How does a small protein hold on to helices rich in glycine and alanine, which offer little side chain to grasp? That is the problem at this site on a DUF2884 family protein from Thermomonas, where such small residues lie among larger nonpolar ones and charged glutamates. All structures and binding outcomes described here come from computation, and none has been measured in a laboratory.

The target sequence: MIRLPHILLLTALPLAACSQPTPPPSAAAPTNAPRGLIAEQVDKALTQARKELRERNLSLNSELHIGDHTTARHAEARSLPKAEITPQGDLLIEGTPVPITPAQRQQLLDYRTQMIALAEAGMEIGLQGAEIAGDALKGALGAALGGEQAQQAFERRMEAKGQALETQARALCARLPALQARQQALAAALPAFRPYARITQADIDDCLSKQNGKSGAAVLSD

The starting design, a 64-residue minibinder that meets the target with two helices: RSFRFKLDFSGKKITYKDFAKEFARQLEEFPEEVDEEDFPEALAEFFAGFAINFLELFRRRRKQ

A model of the two together, with the target as the first chain:
Amino acid sequence: MIRLPHILLLTALPLAACSQPTPPPSAAAPTNAPRGLIAEQVDKALTQARKELRERNLSLNSELHIGDHTTARHAEARSLPKAEITPQGDLLIEGTPVPITPAQRQQLLDYRTQMIALAEAGMEIGLQGAEIAGDALKGALGAALGGEQAQQAFERRMEAKGQALETQARALCARLPALQARQQALAAALPAFRPYARITQADIDDCLSKQNGKSGAAVLSD
Amino acid sequence: RSFRFKLDFSGKKITYKDFAKEFARQLEEFPEEVDEEDFPEALAEFFAGFAINFLELFRRRRKQ
């Protein structure tokens, strides 16, 4: 189960009191609602998810999902003792703080910050996907009802959005070398962290070579 | 169970129009398959599936 959806459930409930009520269920063919409403709901949910990412411990047993493929690294991480980095820069192994120096704390915080930034970039790609979905529904209807020019315009719009989304997905993969470098530095400075430094060059190469925008899977999962 | 938007690319040319029609079809069925308490999580997963499959479609069309 992906932890991001759990966060979305929390944001949906509180915001109902500050936003319009749930749409009338029966009146709705709301699946065809104006494109901004769907993306707006997803954006609100992701805003709450970003807040929780910053407030919660970062799990070191989670895998990076880039695309729909789980790597062997995921299986090995699950066999390690439960490890987390707190917002204050403590390393917890099975819930117990590891003794660390101020310099090691700063390295843990820097790594945590980079991981959160990666997750936030993945969420932005997901939001753009929701916006593209709205545009695709509306544009396909217009193309079906319009002539050749409407069909060609729809195709050009979808190609442009595909290129933009691919660019964002490649930029997400391009963050992995810096994350790997921080993992290696942290592993050298803090032996307790060493088993969790599992980003490899093969993982990075696979992300860059296979990815043309499997961006929605760049989230941490247990 | 997965609430991800799913598309099979095997052996077929899929246009953006075909993609949009299949997305619309699965979206119409989405609320009927999801308990209300799971809906926010399921919605996020569904649109993650859209993004993944849209990029795959874009990649296939570019490679021709």

Each round alters the best design so far and is compared with it.

What is the verdict on E37Q? Neutral, by prediction. Neither the glutamate nor the glutamine at this position in the binder's second helix makes steady contact with the target, which may be why removing the charge matters little. The pose shifts and binder L43 meets target V42, but the change is not kept.

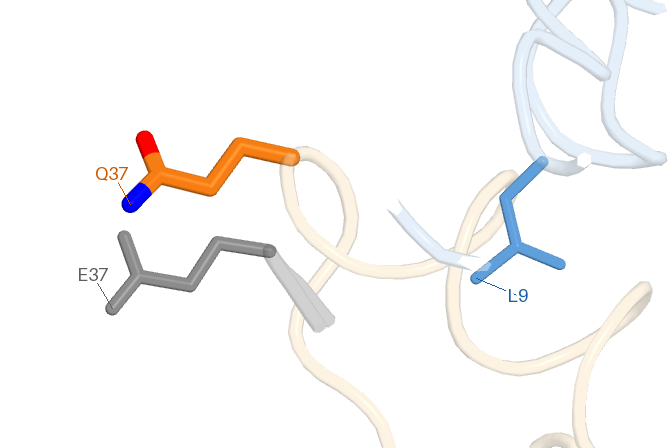
E37Q with target L9, showing the old side chain in gray, the new one in orange and the target in blue. Throughout, dashed lines are the polar contacts of just the one model drawn; the text goes by what most predictions agree on, which may be fewer bonds.

Would a P40Y variant lose grip on the target? Yes, its predicted grip loosens. Binder P40, in the second helix, has no steady target partner, and with tyrosine the binder cannot be placed reliably. The contacts do not explain the loss.

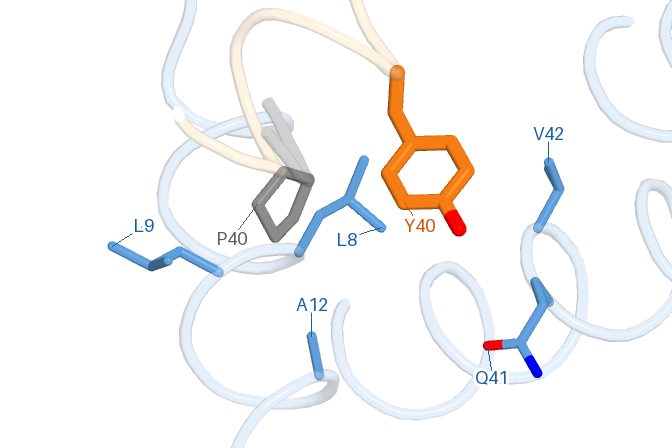
P40Y laid onto the earlier pose, with target L8, L9, A12, Q41 and V42.

Does F54S make a better binder? No, it is predicted to make a far worse one. Binder F54, in the second helix, rests against target I132, M158, K161 and G162. Small, polar serine probably cannot cover this largely nonpolar patch, and no dependable pose emerges.

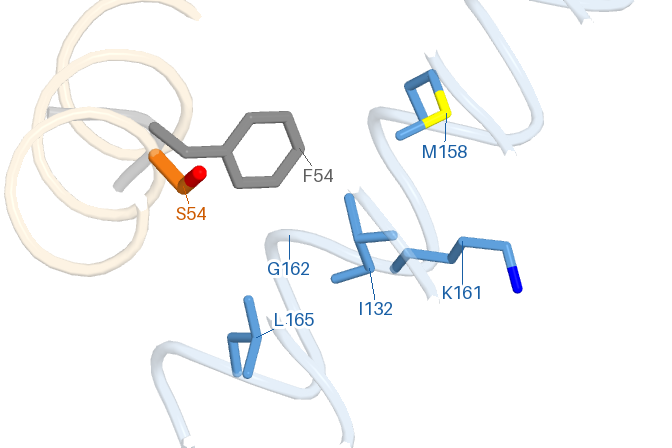
F54S with target I132, M158, K161, G162 and L165.

What is the verdict on L55R? Detrimental, as modelled. Binder L55 lies against target L165 and E166. Arginine keeps both contacts, adding a salt bridge to E166 and a hydrogen bond to target Q211. However, the pose shifts and binder R62 loses its own bridge to E166, so the new charge pair may merely replace an existing one.

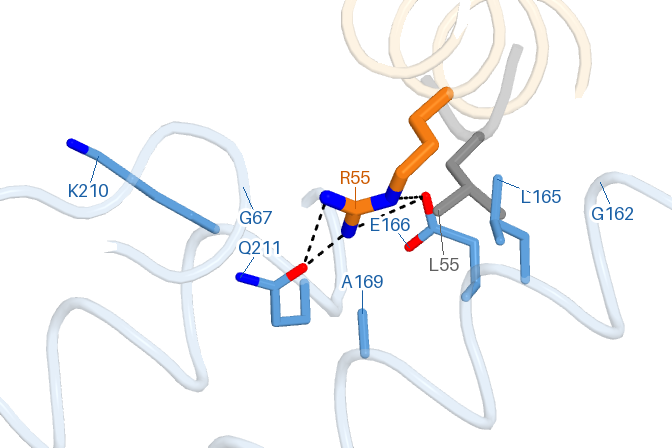
L55R with target residues including L165, E166 and Q211.

If F54N were made, would the hold weaken? Yes, the computed hold is far weaker. Asparagine puts a polar amide in place of the ring that meets target I132 and M158, and the pose becomes uncertain. Lost nonpolar contact is again a likely cause.

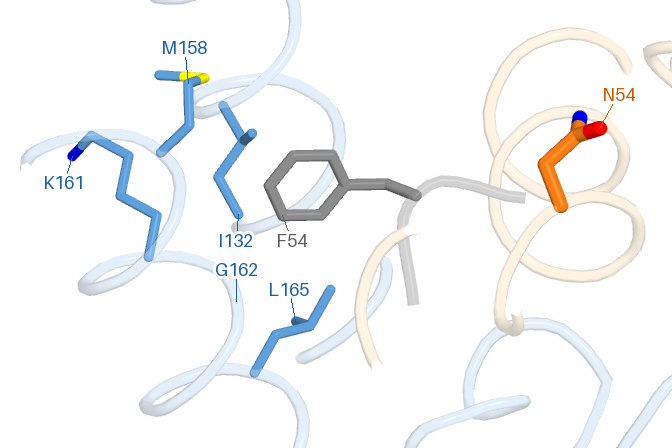
F54N laid onto the earlier pose, with target I132, M158, K161, G162 and L165.

Does L55K improve the binder? No, predicted binding worsens. Leucine's fit against target L165 and E166 gives way to an unreliable placement. Both lysine and arginine fare worse, suggesting that this position prefers a nonpolar side chain despite the nearby glutamate.

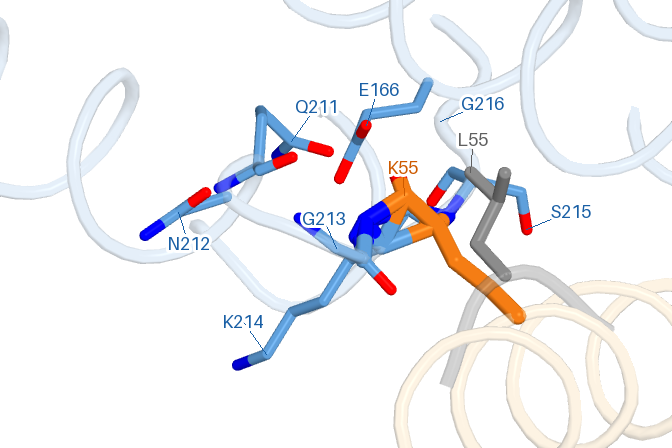
L55K with target E166 and the stretch from Q211 to G216.

How does F50R fare? The prediction is strongly detrimental. Binder F50, in the second helix, covers target G129, I132 and A133, whereas the arginine variant finds no convincing pose. These target residues offer no opposite charge, so burying arginine there is probably costly.

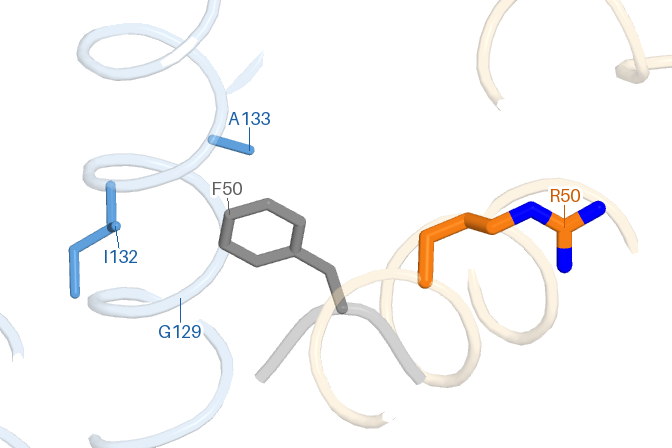
F50R laid onto the earlier pose, with target G129, I132 and A133.

Would F54I loosen the binder's grip? Yes, by a large predicted margin. Isoleucine is nonpolar, yet it too leaves the pose in doubt. Taken with serine and asparagine, this suggests that spanning target I132, M158 and G162 takes the reach and flat face of an aromatic ring.

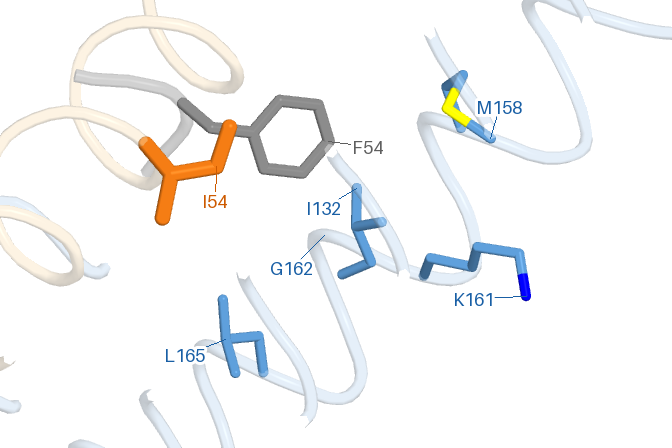
F54I with target I132, M158, K161, G162 and L165.

Does R61H make a better binder? Yes, in the model it does. Binder R61, late in the second helix, forms salt bridges with target E155 and E159, while histidine only grazes E159. The pose shifts, bringing binder L43 against target Q41 and V42. Salt bridges exposed to water are often worth little, so the new seating may outweigh their loss. R61H is carried forward.

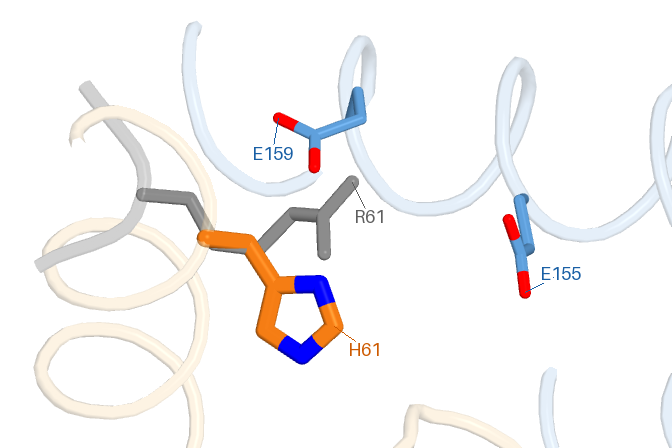
R61H with target E155 and E159.

What is the verdict on D38M with P40I? Strongly detrimental, by computation. In the best design so far, binder P40 touches target A45, while binder D38 has no steady partner. With both replaced, the binder has no trustworthy placement, and the loss cannot be assigned to either change alone.

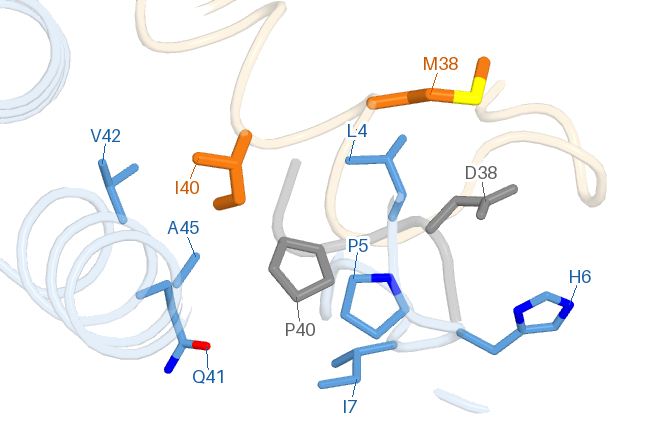
D38M and P40I laid onto the earlier pose, with target residues including Q41, V42 and A45.

If E37F and P40I were made together, would the grip slacken? Yes, it is expected to. Binder position 37 stays out of steady contact, and I40 loses the proline's contact with target A45. In the shifted pose, binder Y16 leaves target F154, and binder L43 leaves target Q41 and V42. Every variant replacing P40 fares worse, perhaps because proline helps shape the helix, though P40I is never tested alone.

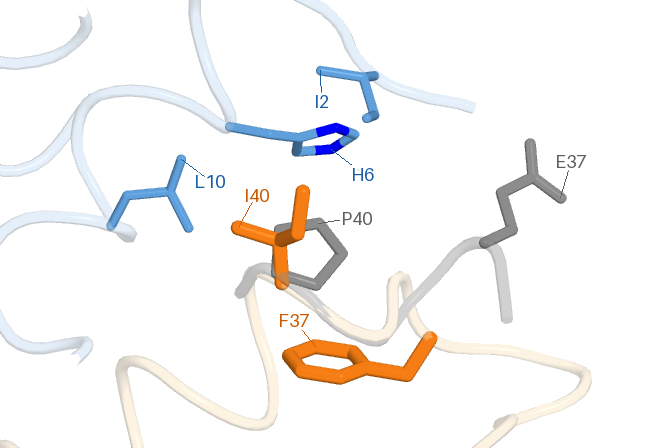
E37F and P40I with target I2, H6 and L10, the old binder laid onto the new pose.

Is the binder better with F50I? Yes, it is predicted to be far better. Phenylalanine covers target G129, I132 and A133, while isoleucine sits on G129, A130 and A133. As the pose shifts, binder F19 gains target A133 and A136, and binder A24 gains target L137. In exchange, binder L43 loses target Q41, and binder F47 loses target I38 and A133. A compact nonpolar side chain plausibly lets the first helix settle closer. F50I is kept alongside R61H.

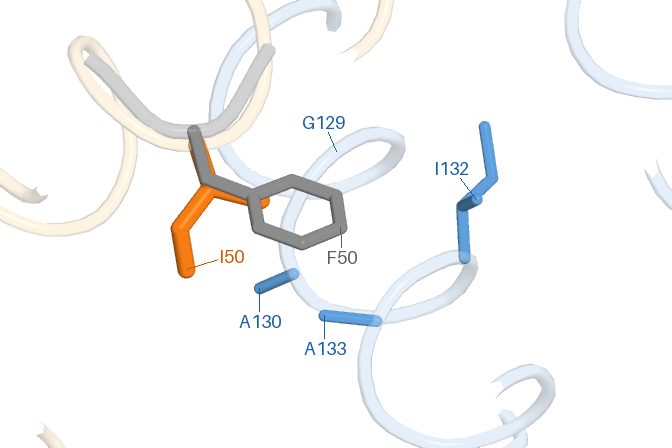
F50I with target G129, A130, I132 and A133.

How does F58Y fare? Its computed effect is detrimental. Either ring at this second-helix position lies along target E159, G162, Q163 and E166, but the pose moves. Binder F19 gains target I132, binder F47 gains target I38, and binder R59 hydrogen-bonds to the backbone of target K210. Meanwhile F47 loses target G126 and L127, and binder A24 loses target L137. The added hydroxyl may thus disturb useful packing some distance away.

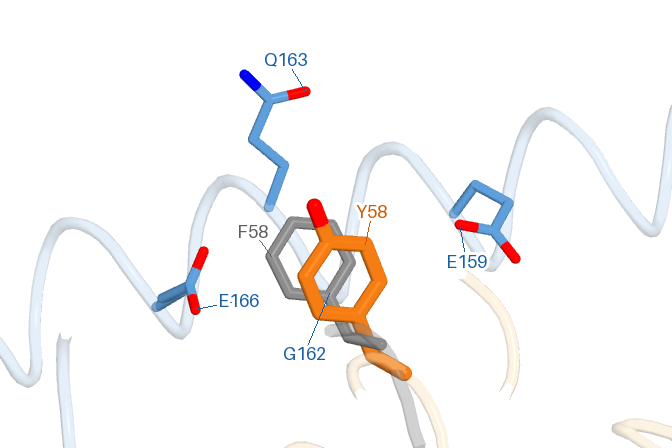
F58Y with target E159, G162, Q163 and E166.

Would a Y16G variant hold less tightly? Yes, far less tightly in the prediction. Binder Y16, in the first helix, nestles against target F154, E155, M158 and E159 and hydrogen-bonds to E159. Glycine removes that side chain and may also destabilize the helix, and no reliable pose remains.

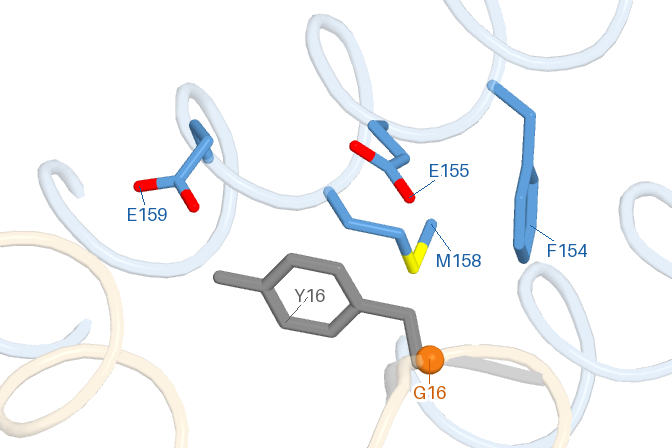
Y16G laid onto the earlier pose, with target F154, E155, M158 and E159.

Do P31E and I52D together make a better binder? Yes, as modelled they do. In the binder's first helix, P31 has no steady contact, and E31 only brushes target I38. In the second, D52 keeps isoleucine's contact with target G67 and adds a hydrogen bond to the backbone of target A217. Binder I50, L55 and R59 lose contact with target A133, S215 and K214, respectively. Aspartate may suit the exposed backbone of a loop, but neither change is tested alone. Both are carried forward.

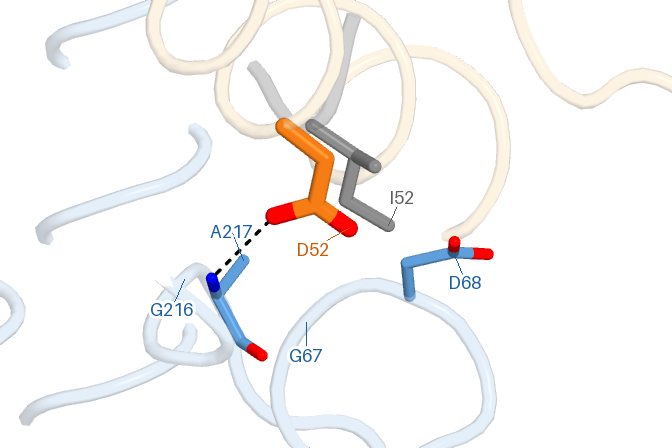
I52D with target G67, D68, G216 and A217.

What is the verdict on F19M? Strongly detrimental, the model predicts. Binder F19, in the first helix, lies over target A133 and A136, whereas methionine only skims target A136 and M158. The pose shifts, and although binder F54 gains target K161, binder A24 loses target L137 and binder F47 loses target G126 and L127. A rigid ring probably covers the shallow alanine surface better than a flexible chain does.

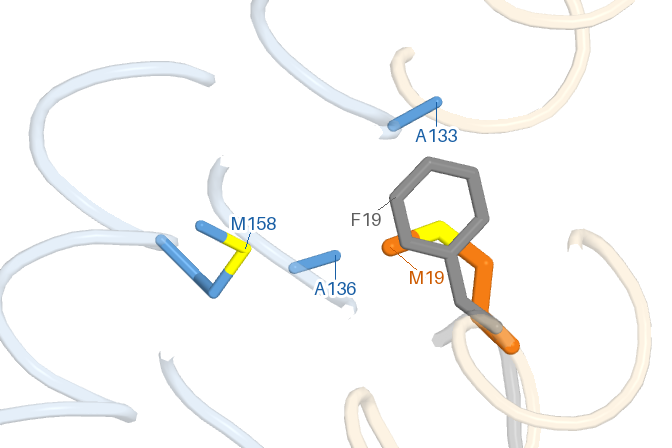
F19M with target A133, A136 and M158.

Which design ranks highest overall? The one carrying P31E, F50I, I52D and R61H, which has a confidently modelled interface and is predicted to bind far better than the start.

Its sequence: RSFRFKLDFSGKKITYKDFAKEFARQLEEFEEEVDEEDFPEALAEFFAGIADNFLELFRRHRKQ

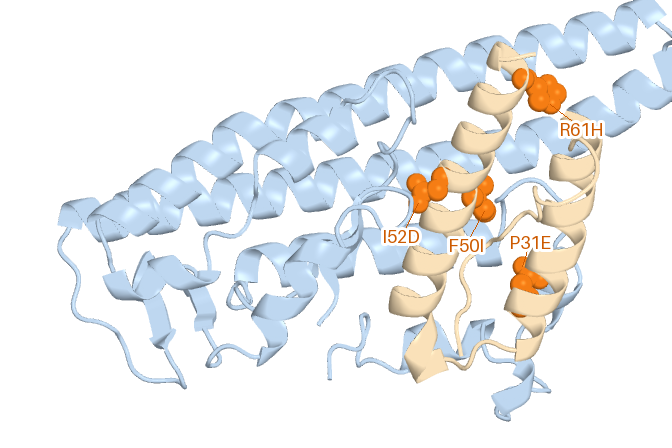
The whole final complex, with the target in pale blue, the binder in pale orange and the side chains that differ from the start as orange spheres.

What does this target want from a binder? The predictions favor nonpolar side chains matched in shape to its helices. Aromatic rings carry much of the interface: binder Y16 against target F154 and M158, with a hydrogen bond to target E159; binder F19 over target A133 and A136; binder F54 across target I132, M158 and G162; and binder F58 along target E159 to E166. Binder F47 also makes broad contact, though it is never varied. Compact isoleucine is favored at binder position 50, and leucine at 55.

Around that core, the predictions favor histidine over arginine at binder position 61, and binder E31 and D52 as a pair, while binder R59 and R62 form salt bridges with target E166. They argue against positive charge at binder positions 50 and 55, removing the rings at 16, 19 or 54, adding a hydroxyl at 58, and replacing the proline at 40.